Side-chain requirements of a nanobody against a bacterial metal-binding protein

The site on this bacterial metal-binding protein posed a problem of mixed chemistry. Its helical face placed small apolar side chains, which favor burial, beside charged and amide groups, which need polar partners once water is displaced. The binder was a 124-residue nanobody (VHH). All structures and binding outcomes described here were computed, not measured.

Target sequence: MSSIHGHEVLQMMLASGESWTVASLEAAIRRRFGEEARFHTCSAENLSAAQLVAFLEKKGKFIAREEGLTTAENKICRH

Starting nanobody sequence: DVQLVESGGGLVQPGGSLRLSCAYSGSTYRITIMDWYRQAPGKERELVAGIIPGEGDTADSTNYADSVKGRFTISRDSAKNTVYLQMNSLKPEDTAVYYCNAFQLGRYGSEEYWGQGTQVTVSS

Here is the predicted structure of the unmutated complex.
Amino acid sequence: MSSIHGHEVLQMMLASGESWTVASLEAAIRRRFGEEARFHTCSAENLSAAQLVAFLEKKGKFIAREEGLTTAENKICRH
Amino acid sequence: DVQLVESGGGLVQPGGSLRLSCAYSGSTYRITIMDWYRQAPGKERELVAGIIPGEGDTADSTNYADSVKGRFTISRDSAKNTVYLQMNSLKPEDTAVYYCNAFQLGRYGSEEYWGQGTQVTVSS
Repeated sequence: MSSIHGHEVLQMMLASGESWTVASLEAAIRRRFGEEARFHTCSAENLSAAQLVAFLEKKGKFIAREEGLTTAENKICRH
Repeated sequence: DVQLVESGGGLVQPGGSLRLSCAYSGSTYRITIMDWYRQAPGKERELVAGIIPGEGDTADSTNYADSVKGRFTISRDSAKNTVYLQMNSLKPEDTAVYYCNAFQLGRYGSEEYWGQGTQVTVSS
């Protein structure tokens, strides 16, 4: 079972067109990728869904709106 | 609000060691990232090390700048509300003011807090 790159989560968000709370995003990640899935980015490894969401927010990968968190195409291609 | 107080800085010879501490207090209610940054004179502030606490049986995740990998270790003691940066094999280029940073992800978005900084000087 290989680690999932965080950009796949950003792609999931973009494709859905939905807005998310932190809690609903974590739940959606677990549902899509599995409860025991691990994630990585260029600079962080072995992240849970919750750790990944926090890391991506810290790195500015989300757009905060009144209706929740979204992302954009230009956020996904950052290495 | 979250308050951060760094300590443990000082003057040390090349090859020496220091341990920095960051005591945090105040209101917290969501996952926190704790980072150490540093800023040398005339340079921009740079990330040195970060820790993303795990919950339950999830382990903490740590990350490091390439320039400090193998020499610096970030850790935490949740009972003491303190994050540490163990700095070994110190070099003159590690001379900087070191800042503790806390990132709080909450229901109202995210918030970021900084300590006042502690000076580390590596000189013979």

Numbering is sequential along each chain and follows no antibody scheme. Mutations always refer to the binder. Each variant was built from, and compared with, the parent sequence, meaning the best design up to that point.

In the starting model, binder Asp35, Asn101 and Glu112 converged on target Lys58. Binder Ile33, Phe103 and Leu105 lay against the helix bearing that lysine, while CDR2 met target Gln51 and Phe55.

Variant 1. Swapping in Ile33Leu + Ala59Pro + Ser110Asn left the binder much weaker in prediction. Binder Ile33 had rested on target Ala54 and Lys58, the Ala59 backbone had hydrogen-bonded to target Gln51, and Ser110 to target Glu57. No reliable pose emerged. Proline lacks a backbone NH and restricts the chain, so it may have disturbed the Gln51 bond.

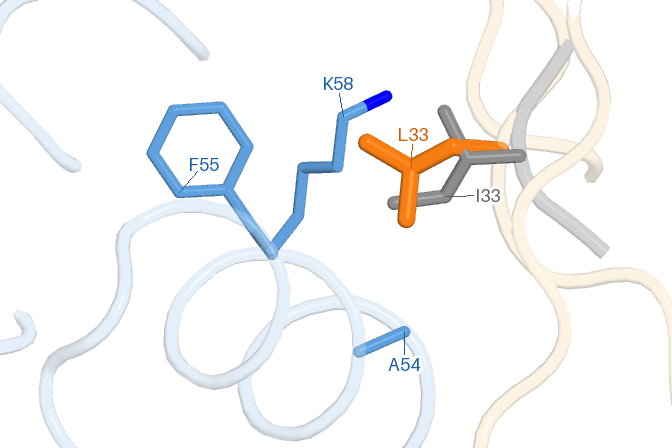
Ile33Leu near target Ala54, Phe55 and Lys58, with the old side chain gray, the new one orange and target residues blue. Only one of the repeated predictions is pictured each time, with dashes for its possible hydrogen bonds; a bond that most other predictions lack is treated as absent in the text.

Variant 2. Phe103Tyr + Leu105Pro + Ser110Ala, placed in the parent sequence, seemed highly unfavorable to predicted binding. Binder Phe103 had covered target Glu57 and Lys58, and Leu105 had nestled among target Val22, Val53, Ala54 and Glu57. The variant could not be placed with confidence. Proline would shorten that apolar reach, and alanine removed the hydroxyl available to Glu57.

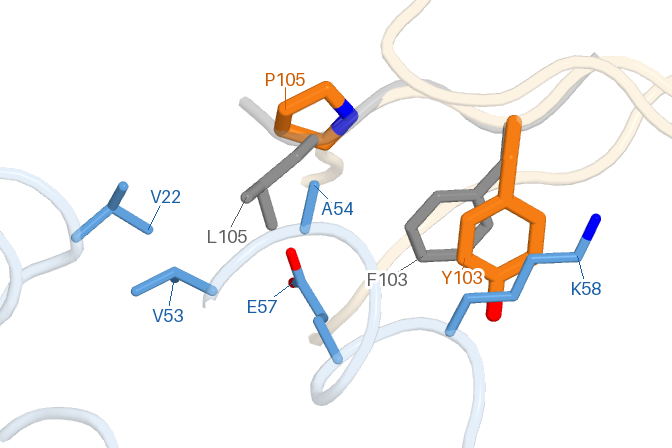
Phe103Tyr + Leu105Pro near target Val22, Val53, Ala54, Glu57 and Lys58.

Variant 3. For Ile31His + Asp35Trp + Ile52Leu, predicted affinity declined steeply. Binder Ile31 had made no stable contact, but Asp35 had formed a salt bridge with target Lys58, and Ile52 had lain against target Gln51 and Phe55. The new pose was uncertain. Replacing a small carboxylate with a bulky, neutral indole plausibly deprived the lysine of a partner.

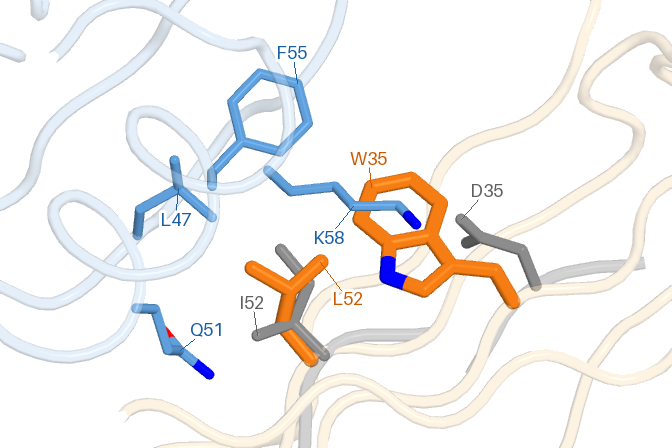
Ile52Leu + Asp35Trp near target Leu47, Gln51, Phe55 and Lys58.

Variant 4. Gly54Tyr + Phe103His + Leu105Ile rendered the binder far less potent in the model, with no dependable pose. Binder Gly54 had only grazed target Gln51, but glycine permits loop conformations that tyrosine disfavors. Histidine's polarity and isoleucine's branching close to the backbone may also have altered CDR3 packing on the target helix.

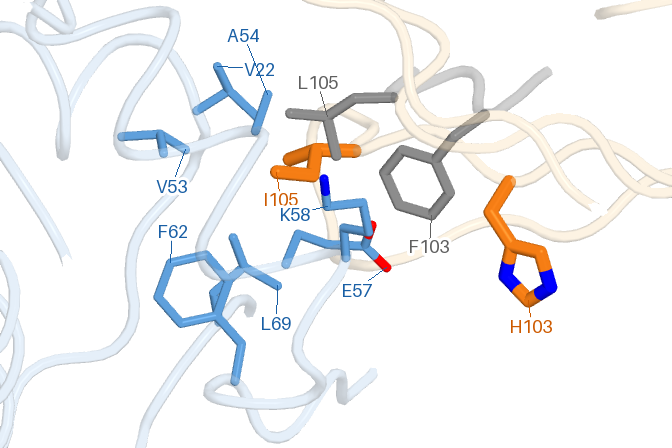
Leu105Ile + Phe103His near target Val22, Val53, Ala54, Glu57 and Lys58.

Variant 5. Asp35Asn + Gly54Asn + Leu105Met put predicted binding far below that of the parent sequence. The complex was not confidently modelled. Asparagine kept the size of binder Asp35 but lacked the charge that had paired with target Lys58. Methionine kept position 105 apolar, and its effect could not be separated from the other two.

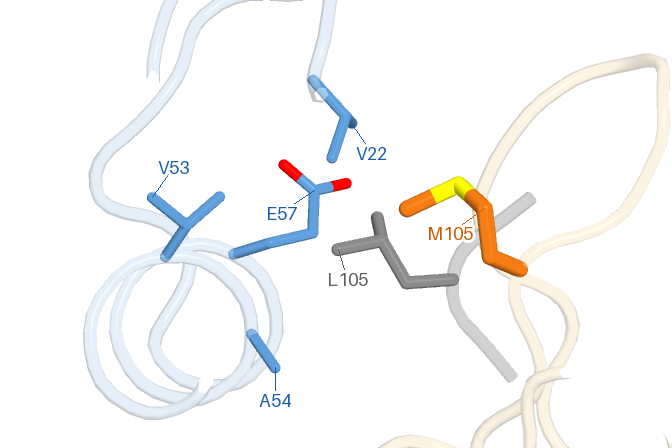
Leu105Met, laid onto the parent pose, near target Val22, Val53, Ala54 and Glu57.

Variant 6. When Arg30His + Phe103Asp + Glu112Phe was introduced, predicted affinity fell. Binder Arg30 had formed a salt bridge with target Glu26, and binder Glu112 another with target Lys58. Neither replacement suited such pairing, and Asp103 would bring negative charge near target Glu57. These explanations remained tentative, since the pose was unresolved.

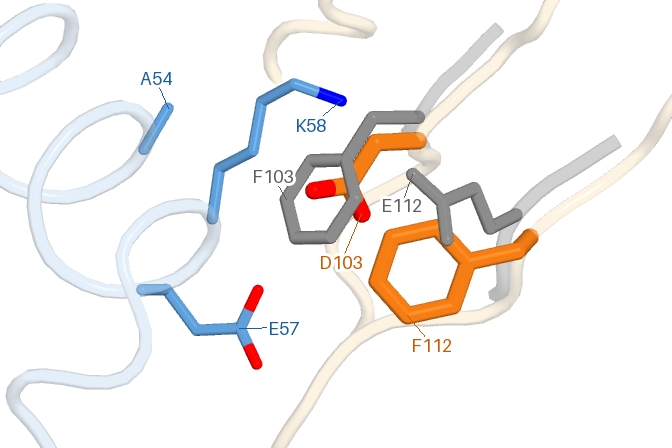
Phe103Asp + Glu112Phe near target Ala54, Glu57 and Lys58.

Variant 7. Swapping in Ile31Ser + Ile52Tyr + Phe103Leu gave a much weaker predicted binder, without a trustworthy pose. Binder Ile52 had both packed on target Gln51 and hydrogen-bonded to it through the backbone. A tyrosine ring may have been too large for that arrangement beside target Phe55, though the other mutations were not excluded.

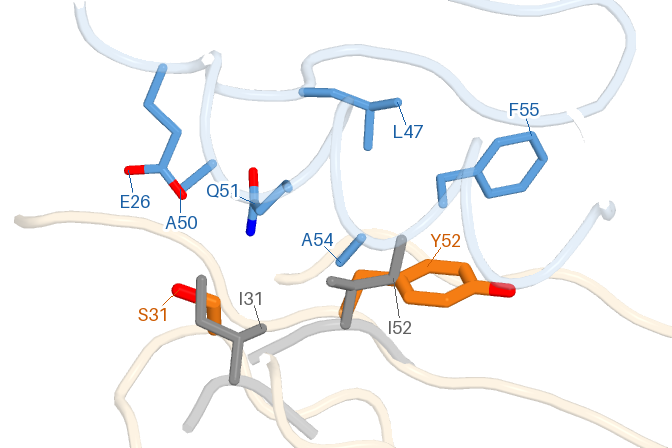
Ile52Tyr + Ile31Ser near target Glu26, Leu47, Ala50, Gln51, Ala54 and Phe55.

Variant 8. Ile52Pro + Thr58Ser + Phe103Trp appeared strongly unfavorable to computed binding. No convincing placement was found. Binder Thr58 had merely brushed target Arg38, Ser48 and Gln51, so it had little contact to lose. Proline could have distorted the backbone at position 52, and tryptophan could have crowded target Glu57 and Lys58.

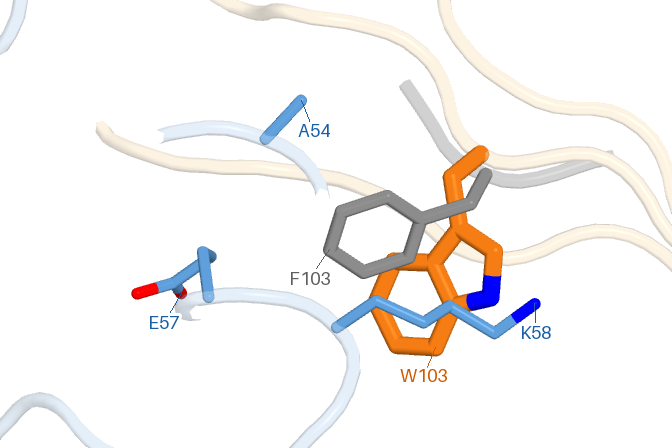
Phe103Trp, laid onto the parent pose, near target Ala54, Glu57 and Lys58.

Variant 9. For Asp35Asn + Gly54Glu, predicted affinity dropped sharply, and the pose was again uncertain. As in variant 5, the binder gave up both a counter-charge for target Lys58 and a CDR2 glycine. The repetition suggested that at least one of them mattered, without establishing which.

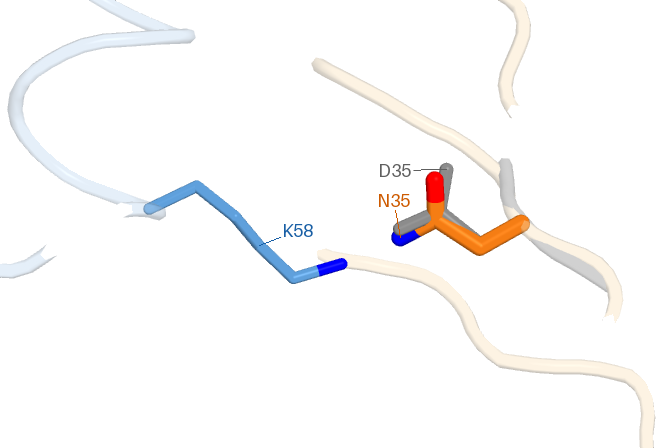
Asp35Asn, laid onto the parent pose, near target Lys58.

Variant 10. Ala59Arg + Phe103Leu + Leu105Val made the binder far less potent in prediction, leaving its position unsettled. Arginine added bulk and charge where binder Ala59 had approached target Gln51 closely enough for a backbone hydrogen bond. Valine may have been too short to fill the place of Leu105 between target Val22 and Ala54.

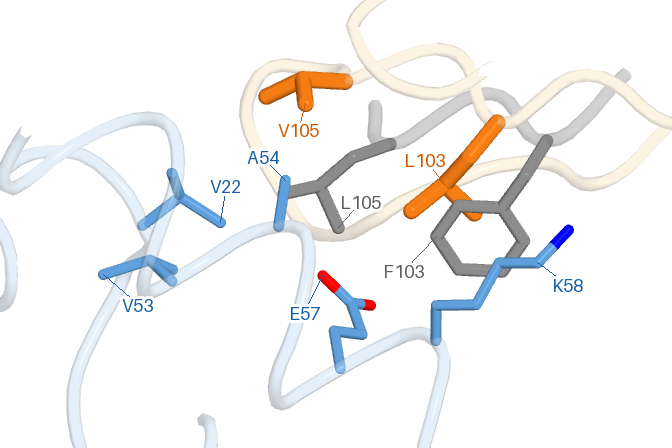
Leu105Val + Phe103Leu near target Val22, Val53, Ala54, Glu57 and Lys58.

Variant 11. With Ala59Asn + Ser110Tyr + Glu112Trp, modelled binding was far down on the parent sequence. Two large aromatics replaced the binder's polar partners for target Glu57 and Lys58, and the residue beside target Gln51 grew as well. Crowding was a plausible cause, but there was no reliable structure to confirm it.

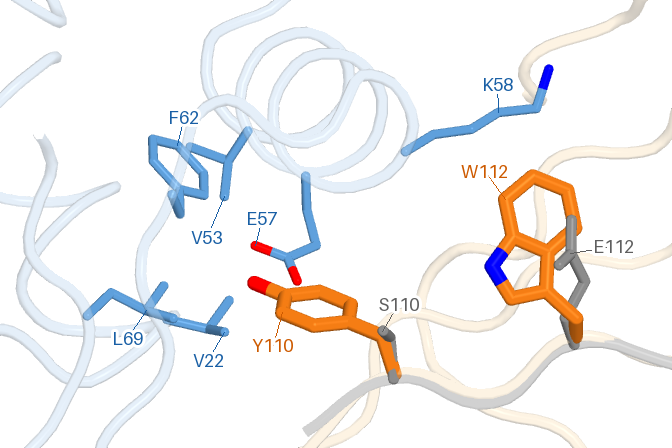
Ser110Tyr + Glu112Trp near target Val22, Val53, Glu57, Lys58, Phe62 and Leu69.

Variant 12. When Pro53Lys + Glu55Ser + Phe103Leu was put into the binder, predicted affinity fell greatly. Binder Pro53 had scarcely reached target Gln51, and Glu55 had no persistent contact. CDR2 became more positive and the side chain over target Lys58 smaller. With no firm pose, the contacts did not explain a loss this large.

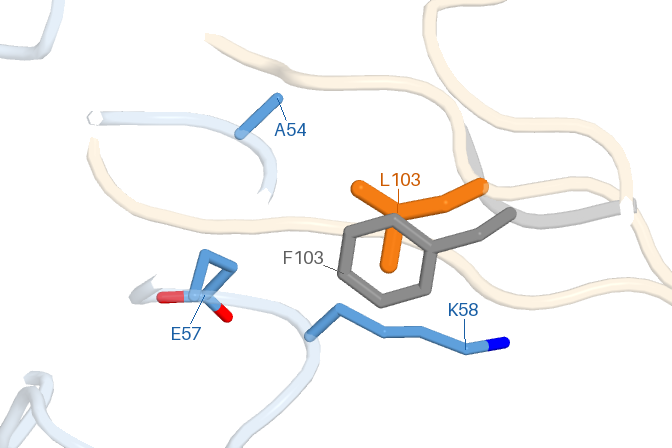
Phe103Leu near target Ala54, Glu57 and Lys58.

Variant 13. Swapping in Arg30Lys + Thr58Asn left a weaker predicted binder whose placement was uncertain. Lysine kept the charge of binder Arg30, but might not have reproduced its pairing with target Glu26. Asparagine altered only glancing contacts around target Arg38 and Ser48. The starting design thus remained the parent sequence.

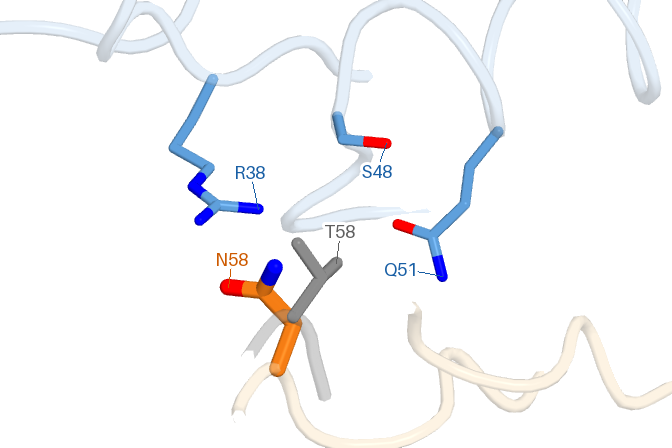
Thr58Asn, laid onto the parent pose, near target Arg38, Ser48 and Gln51.

Variant 14. Pro53Ile + Glu55Asp seemed favorable to predicted binding. Binder Ile53, like the proline, only skimmed target Gln51, while Asp55 made a faint new contact with target Ala50. Such small differences did not account for the gain. Releasing proline's constraint while retaining an acidic residue may have helped CDR2 settle. Both mutations entered the parent sequence.

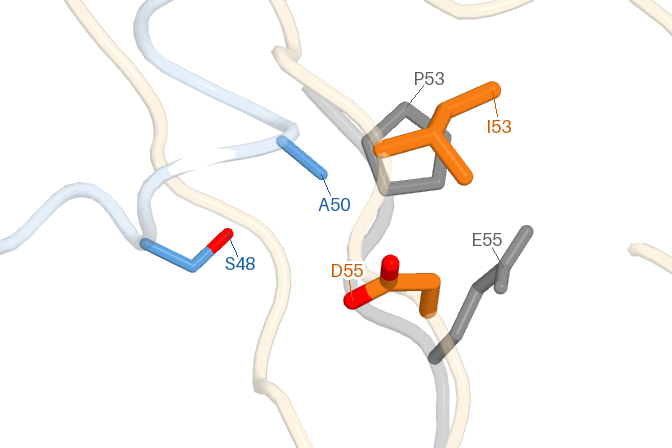
Pro53Ile + Glu55Asp near target Ser48 and Ala50.

Variant 15. For Thr58Tyr + Phe103Leu + Arg107Lys, predicted affinity improved. Binder Tyr58 packed against target Arg38 and Ser48, which threonine had hardly reached, and an aromatic ring is a good neighbor for arginine. Leu103 kept contact with target Lys58 but not Glu57. Lys107 preserved the arginine's packing on target Thr21 and its main-chain hydrogen bond with Val22.

Elsewhere, binder Ser110 gained a backbone hydrogen bond to target Glu57, and Leu105 lost contact with target Val22. Phe103Leu, present in three earlier losses, was evidently tolerable in this setting. All three mutations were carried forward.

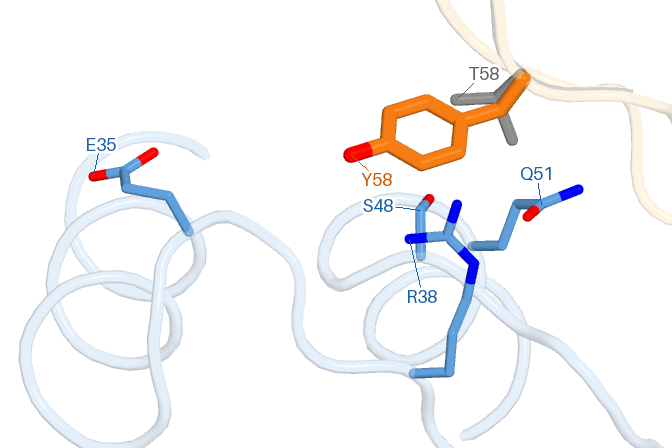
Thr58Tyr near target Glu35, Arg38, Ser48 and Gln51.

Variant 16. Leu103Ile + Gly106Ala + Tyr108Trp rendered the binder much less potent in the model, and the mutations were discarded. Binder Leu103 had rested on target Lys58, Gly106 had just touched target Val22, and Tyr108 had lain against target Thr21 and Gly68. No secure pose was obtained. Added bulk on either side of Lys107 may have disturbed its main-chain bond.

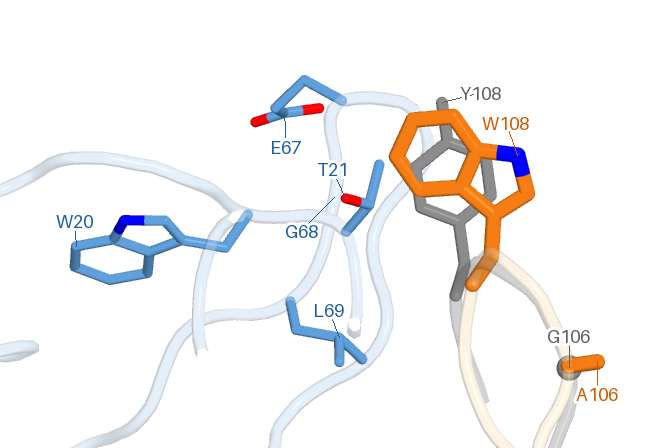
Tyr108Trp + Gly106Ala near target Trp20, Thr21, Glu67, Gly68 and Leu69.

Variant 17. With Leu103Ala + Leu105Met + Glu111Asn, predicted binding was up on the parent sequence. Binder Ala103 still packed on target Lys58. Met105 contacted target Val22 and Ala54, whereas leucine had contacted Ala54 and Glu57, so its flexible chain may have suited the apolar patch better. Position 111 had no lasting contact before or after.

Binder Thr32 also gained packing on target Ala54, while Ser110 lost its packing on Glu57 and Glu112 its salt bridge with Lys58. Leu105Met had accompanied a large loss in variant 5, so that loss probably reflected its companions or background. All three mutations were retained.

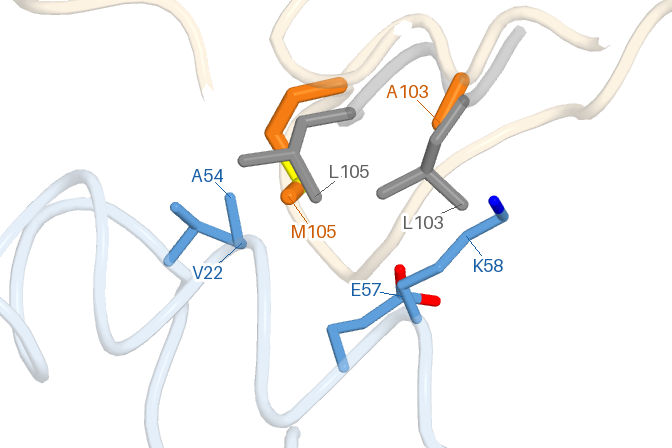
Leu105Met + Leu103Ala near target Val22, Ala54, Glu57 and Lys58.

Variant 17 was the best design overall, with a confidently modelled interface and far better predicted binding than the start. It carried Pro53Ile + Glu55Asp + Thr58Tyr + Phe103Ala + Leu105Met + Arg107Lys + Glu111Asn. In this model, binder Asp55 hydrogen-bonded to target Ser48 and packed on Ala50.

Final nanobody sequence: DVQLVESGGGLVQPGGSLRLSCAYSGSTYRITIMDWYRQAPGKERELVAGIIIGDGDYADSTNYADSVKGRFTISRDSAKNTVYLQMNSLKPEDTAVYYCNAAQMGKYGSNEYWGQGTQVTVSS

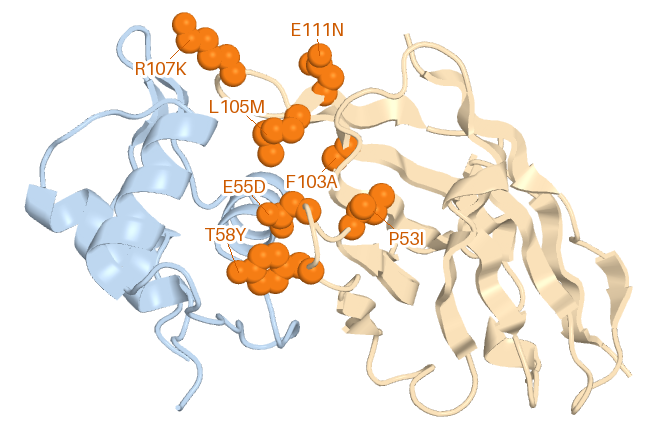
The whole final complex, with the target pale blue, the binder pale orange and side chains differing from the start as orange spheres.

No mutation was tested alone, so the preferences of this target remain inferences. Around target Lys58, the predictions favored a carboxylate at binder position 35, a hydrogen-bonding Asn101 and an apolar residue at 103, where alanine sufficed. The Glu112 salt bridge appeared dispensable. Target Ala54, Phe55 and Val22 were best served by aliphatic or flexible apolar side chains, namely binder Ile33, Ile52 and Met105.

The favored design also kept backbone hydrogen bonds from binder Ile52 and Ala59 to target Gln51, and from Lys107 to target Val22. Small hydroxyl residues, binder Ser110 and Ser61, met target Glu57 and the Glu45 backbone. At the edges, the predictions favored a short acid at binder position 55 and tyrosines at 58 and 108, against target Arg38 and Thr21 respectively.

The predictions disfavored combinations that neutralized binder Asp35, replaced Gly54 or Gly106, put proline at 52, 59 or 105, or placed large aromatics at 35, 52, 110 or 112.